# Tuning a minibinder against a PadR-family regulator

The target is a PadR-family DNA-binding transcriptional regulator from Cytophagales, possibly a single domain of it: MYIRFMNSTELLKGTLTTILLKLLDENGKMYGYELTQKVKELSDNKILIKEGSLYPALHKLLSDGLVEVETVNVGKRIRKYYSITKQGQERKIALYNELSEFIKTIQHIVFPHQKASFL

The starting design is a 64-residue minibinder: DDPDEKEFLLQFLRAILAALFESKGIKVSEESIKRLREFLRQFLRRNGFSDSEIEEALRALFGQ

The site combines helical stretches of the target, around L12 to I19, G52 to P56 and L99 to V110, with a loop running from K46 to K50. Much of it is hydrophobic. The binder's first helix reaches across these regions, while its second lies against target F102 to V110 and the N-terminal segment.

All structures and effects here are computed by a prediction model, and no binding has been measured. Each mutant is made from the running best and compared with it. Substitution positions always refer to the binder.

## L to V at position 20

In the first helix, binder L20 rests against target I106 and Q107. Shortening it to V makes no appreciable difference to the calculation, so the starting design stays. V20 keeps these partners and adds target V110 and F111. Elsewhere, binder I16 gains target F102 and binder A18 loses target K46, so gains and losses may balance.

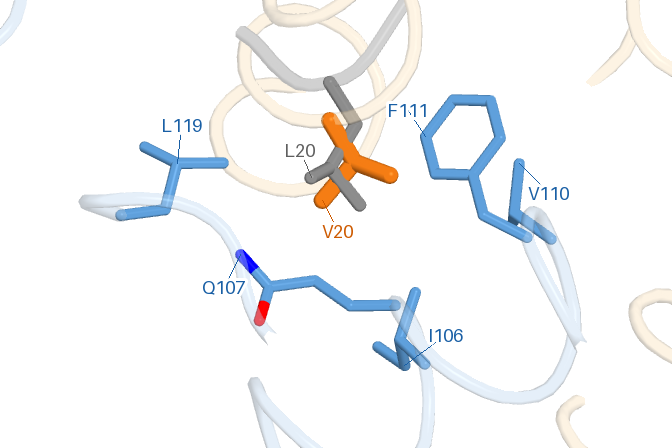
L to V at position 20 near target I106, Q107, V110 and F111, with the old side chain gray, the new one orange and target residues blue. Only one of the repeated predictions is pictured each time, with dashes for its possible hydrogen bonds; the text follows the consensus of the predictions, so the two can differ.

## R to M at position 35

Binder R35, in the second helix, only grazes target I109. The calculation is indifferent to M, which is not kept. Its contact is just as faint, suggesting that this position is too peripheral to profit from a hydrophobic side chain.

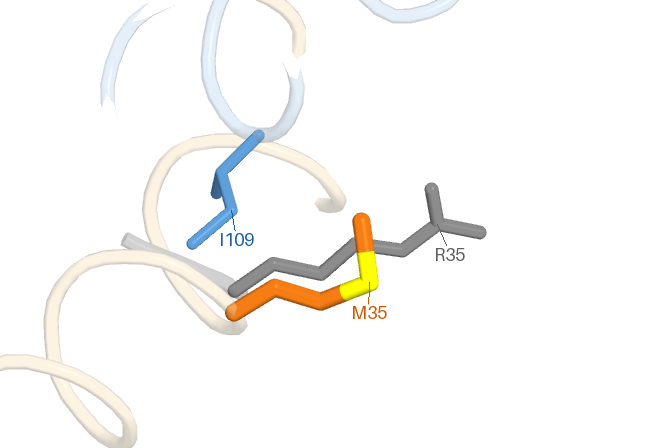
R to M at position 35, beside target I109.

## F to G at position 8

The ring of binder F8 sits among target T15, L16, I19, I47 and I49. G is strongly disfavored and is discarded. The model can no longer place the binder reliably, probably because G leaves this hydrophobic pocket empty and also makes the helix less stable.

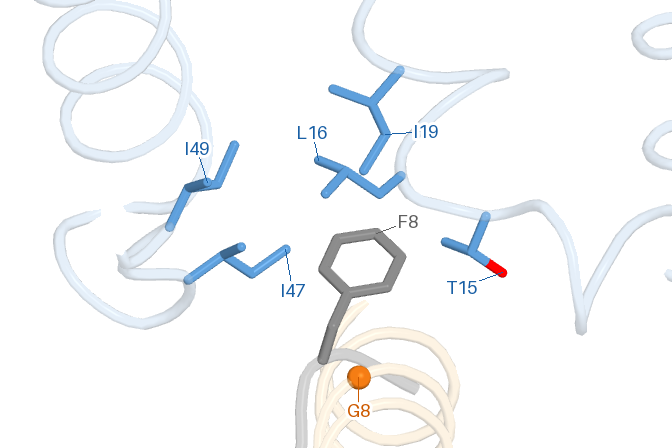
F to G at position 8, with target T15, L16, I19, I47 and I49.

## D to E at position 2, F to L at position 8

Binder D2 brushes target G52, and F8 fills the pocket just described. The calculation disfavors this pair, and it is dropped. E2 has no lasting contact, and L8 retains only target L16. Binder D4 loses its hydrogen bond to target G52 and binder F12 loses target I19, although binder R35 gains a hydrogen bond to the target I109 backbone. As with G, an underfilled pocket is a plausible cause, but E2 may contribute.

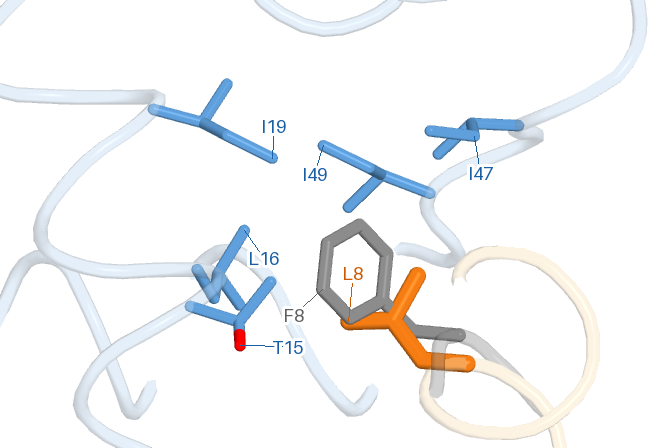
F to L at position 8, with target T15, L16, I19, I47 and I49.

## F to R at position 12, F to S at position 21

Binder F12 lies against target T15, I19 and L99, while F21 meets target V110. This mutant is heavily disfavored and goes no further. No dependable arrangement of the complex emerges. Putting a charge into a hydrophobic patch is likely costly, though the loss of the F21 ring could matter too.

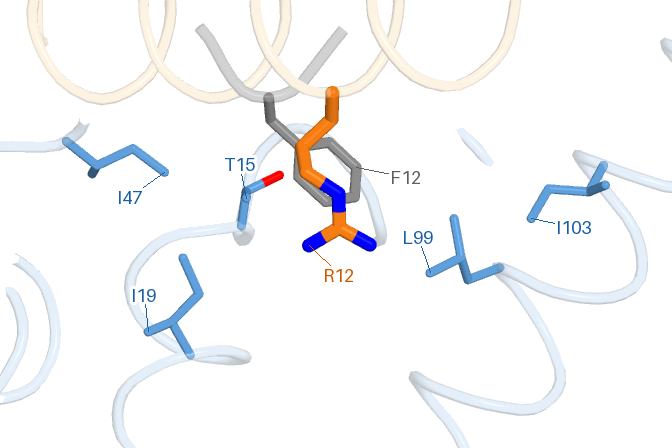
F to R at position 12, with target T15, I19, I47, L99 and I103.

## D to S at position 1, F to V at position 43

Binder D1 has no stable partner, and F43, in the second helix, contacts target L11 and F102. The calculation favors the pair, which becomes the running best. S1 forms a backbone-to-backbone hydrogen bond with target G52. V43 keeps target F102, while binder L9 now reaches target L11. A better-seated N-terminus or easier packing around the smaller side chain could explain the gain, and the two cannot be separated.

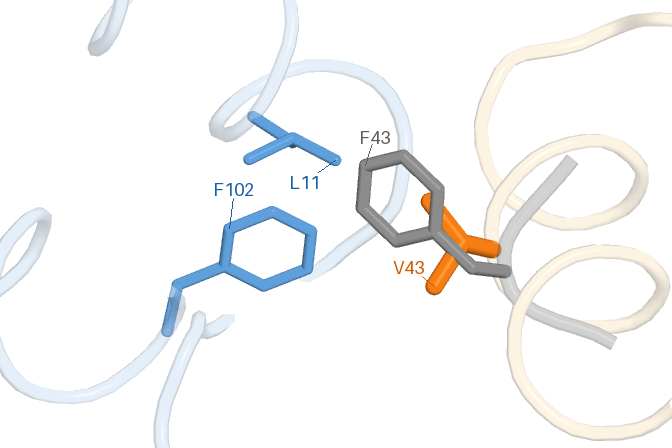
F to V at position 43, with target L11 and F102.

## E to L at position 5

Binder E5, early in the first helix, touches target S53. L is favored by the calculation and joins S1 and V43 in the running best. It keeps S53 and also reaches target L12, K13 and L16. Leucine probably covers nonpolar surface that suits a carboxylate poorly, extending the hydrophobic patch next to binder F8.

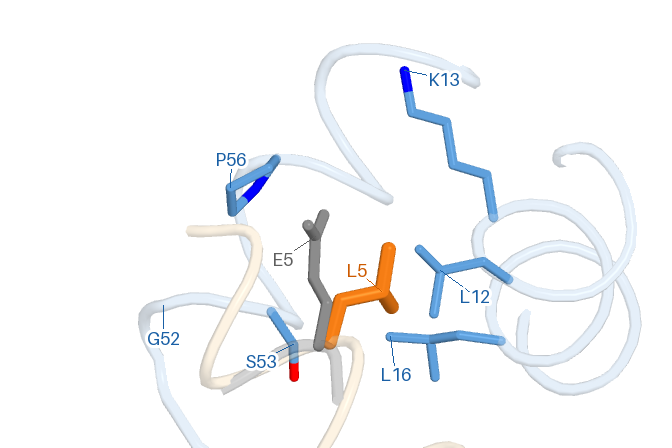
E to L at position 5, with target L12, K13, L16 and S53.

## S to R at position 32, R to K at position 35

Binder S32 hydrogen-bonds to the backbone of target I109 and touches V110, while R35 skims I109. The result is essentially level, so neither substitution is adopted. R32 trades the hydrogen bond for contact with target P112, K35 remains marginal, and binder I26 loses target F111. The new contact may offset these losses.

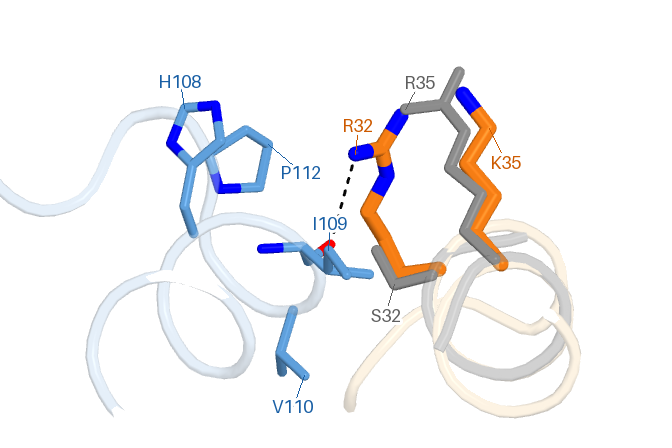
S to R at position 32 and R to K at position 35, with target I109, V110 and P112.

## F to M at position 21, L to M at position 44

Binder F21 leans on target V110, whereas L44 makes no consistent target contact. Together the substitutions are disfavored and are set aside. M21 hardly reaches V110, and M44 stays off the interface. The ring may cover V110 better than a flexible chain does, or M44 may disturb the binder's own packing.

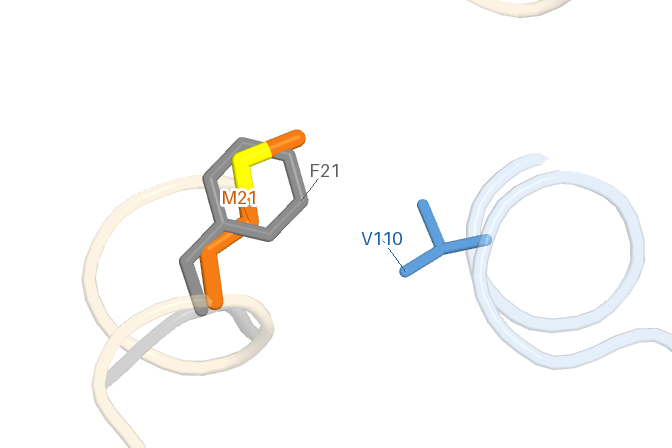
F to M at position 21, beside target V110.

## R to K at position 46

In the running best, binder R46 lies against target N7. The calculation shows no real preference, and R stays. K46 makes only glancing contact with target N7, S8 and T9, which suggests that close packing here contributes little.

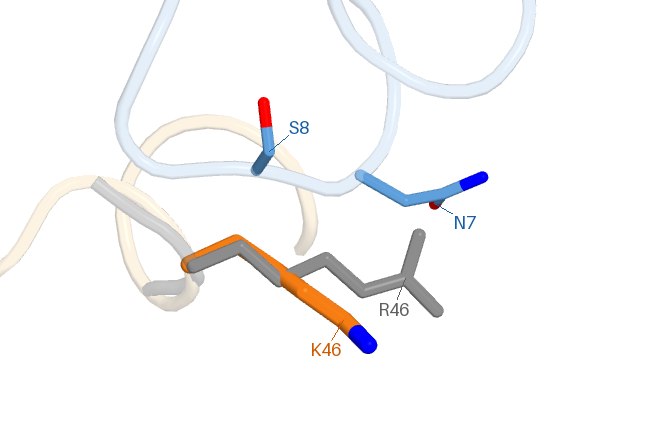
R to K at position 46, with target N7 and S8.

## L to V at position 20, in the current background

Binder L20 still contacts target I106 and Q107, now in a design carrying S1, L5 and V43. Again V is neither favored nor disfavored, and L remains. This time V20 gives up I106 while keeping Q107 and gaining V110 and F111. Either aliphatic side chain seems to find enough surface.

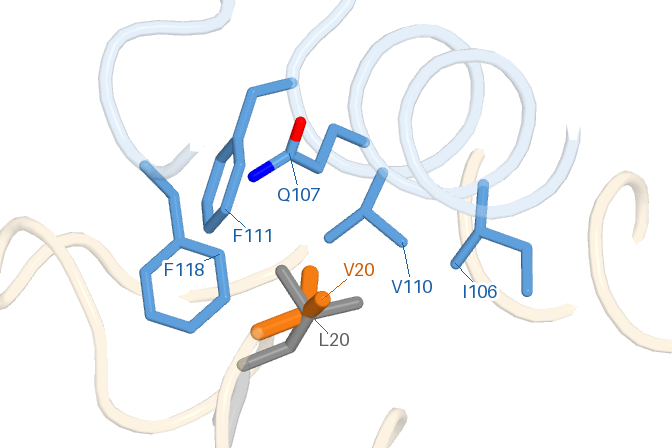
L to V at position 20, with target I106, Q107, V110 and F111.

## I to V at position 16, A to K at position 19

Binder I16 touches target I103, and A19 has no regular partner. The prediction hardly moves, so the running best stands. V16 preserves the I103 contact, K19 finds no partner, and binder F39 picks up target I106. With the existing contact intact, there is apparently little to lose.

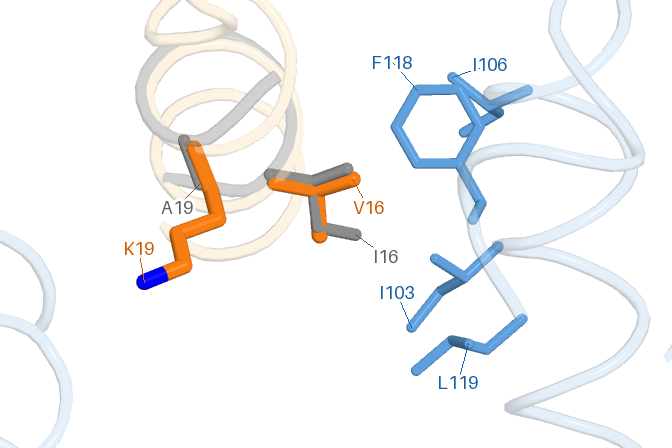
I to V at position 16 and A to K at position 19, with target I103 and I106.

## R to K at positions 35 and 46

Binder R35 sits at the fringe of target I109, and R46 against target N7. Exchanging both is neutral in the calculation and is not carried forward. K35 just reaches I109 and K46 just reaches target T9. Both keep their charge, and neither position appears to need arginine specifically.

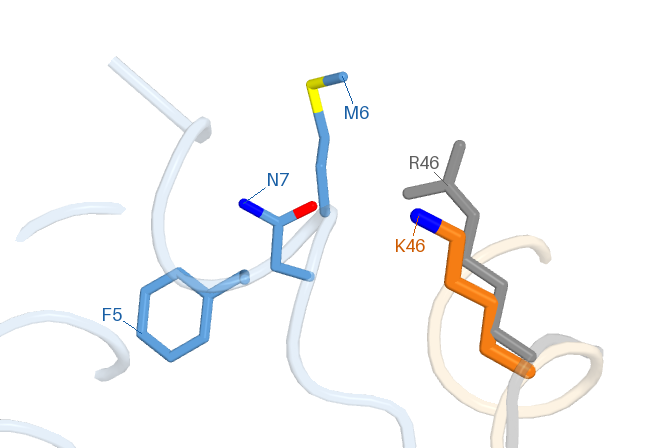
R to K at position 46, with target F5, M6 and N7.

## K to E at position 24, V to A at position 28

Binder K24 contacts target F111, and V28, in the loop between the helices, contacts target V110 and F111. This mutant comes out about even and is not retained. E24 keeps F111 and hydrogen-bonds to target Q114, while binder L36 gains target V110. These additions may compensate for A28, which nearly loses both its partners.

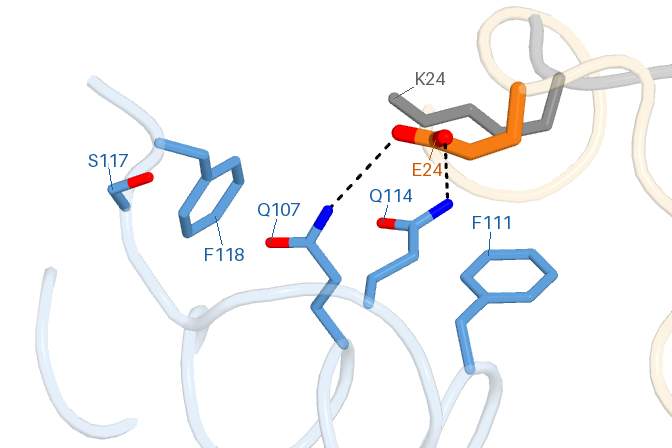
K to E at position 24, with target Q107, F111 and Q114.

## K to W at position 6, L to E at position 40

Binder K6 rests on target L12, and L40 lightly touches target F102 and I106. The calculation strongly disfavors the combination, which is abandoned. With no trustworthy model of the complex, contacts cannot reveal the cause. E40 may bury a charge between the binder's helices, or bulky W6 may crowd the interface.

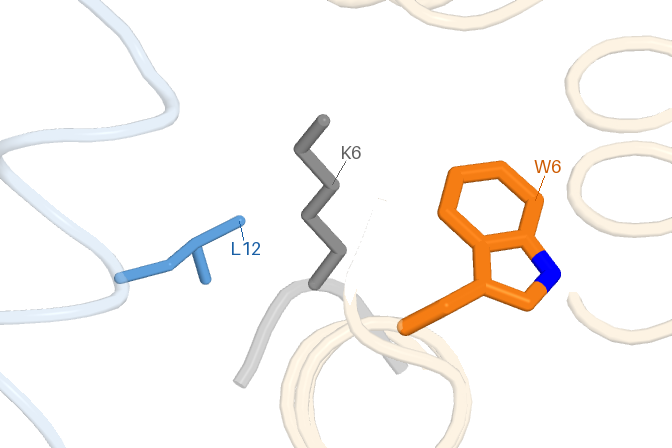
K to W at position 6, beside target L12.

## S to L at position 32, R to Q at position 46

Binder S32 bonds to the target I109 backbone and touches V110, and R46 meets target N7. This pair is disfavored, leaving the running best in place. L32 loses the hydrogen bond and contacts target V110 and P112, while Q46 hydrogen-bonds to target S8 and touches T9. Since R32 lost the same bond without an overall penalty, the contacts do not clearly explain this result.

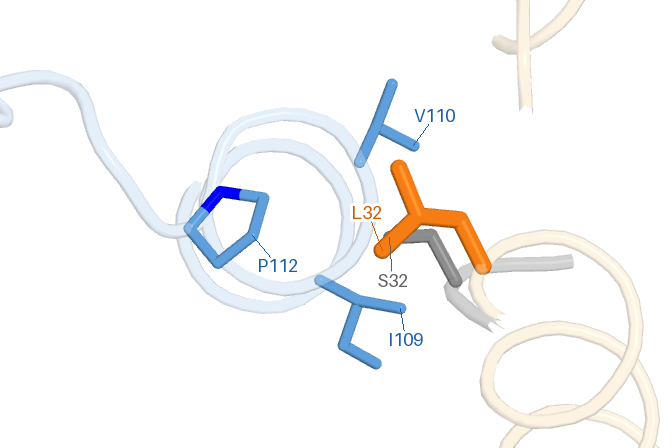
S to L at position 32, with target I109, V110 and P112.

## F to H at position 12, N to Q at position 47

Binder F12 now sits among target T15, I19, I47 and L99. Binder N47 touches target L12 and hydrogen-bonds to the backbones of S8 and L12. The substitutions are sharply disfavored and are not kept. The binder's placement becomes uncertain. H, like R earlier, brings polarity into a hydrophobic patch, while the longer Q may misalign the backbone bonds, so either could be responsible.

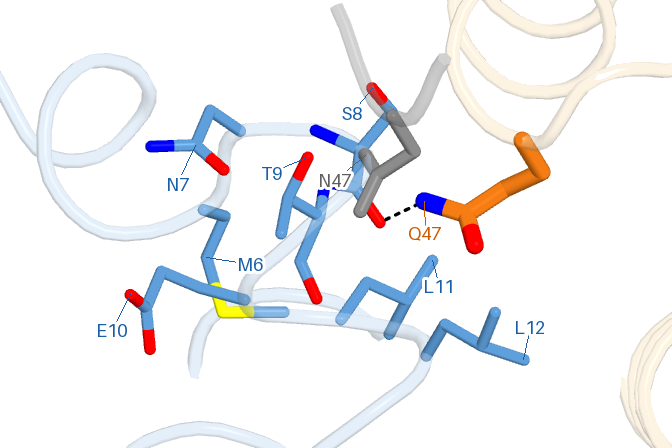
N to Q at position 47, with target residues M6 to L12.

## The resulting design

The overall best carries D to S at position 1, E to L at position 5 and F to V at position 43: SDPDLKEFLLQFLRAILAALFESKGIKVSEESIKRLREFLRQVLRRNGFSDSEIEEALRALFGQ

The calculation strongly favors it over the starting design and predicts its interface with confidence.

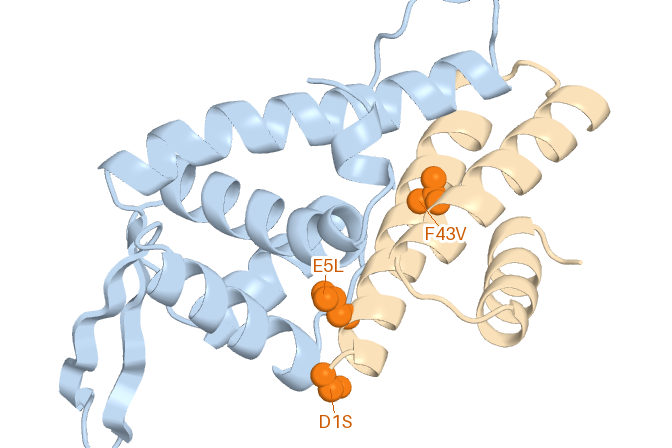
The final complex, with the target pale blue, the binder pale orange and side chains that differ from the start as orange spheres.

## What this target wants from a binder

The predictions favor a hydrophobic face on the first helix, with L5 against target L12 and L16, F8 in the pocket by target I47 and I49, and F12 by target I19 and L99. Single substitutions support L over E at position 5 and F over G at position 8. The case for F12, and for F21 against target V110, rests on paired substitutions, as does the benefit of S1 and V43.

Around this core, the favored design uses binder L36 and F39 to cover the target's F102 to I109 stretch. Binder S1, D4, Q11, S32 and N47 hydrogen-bond to target backbone, and binder E7 forms a salt bridge with target K50, though none of these bonds is tested alone. Conservative changes at positions 16, 20, 35 and 46 have little predicted effect.

The predictions argue against shrinking F8 and, less directly, against polar side chains at position 12. W6 with E40, M21 with M44, and L32 with Q46 are also combinations to avoid.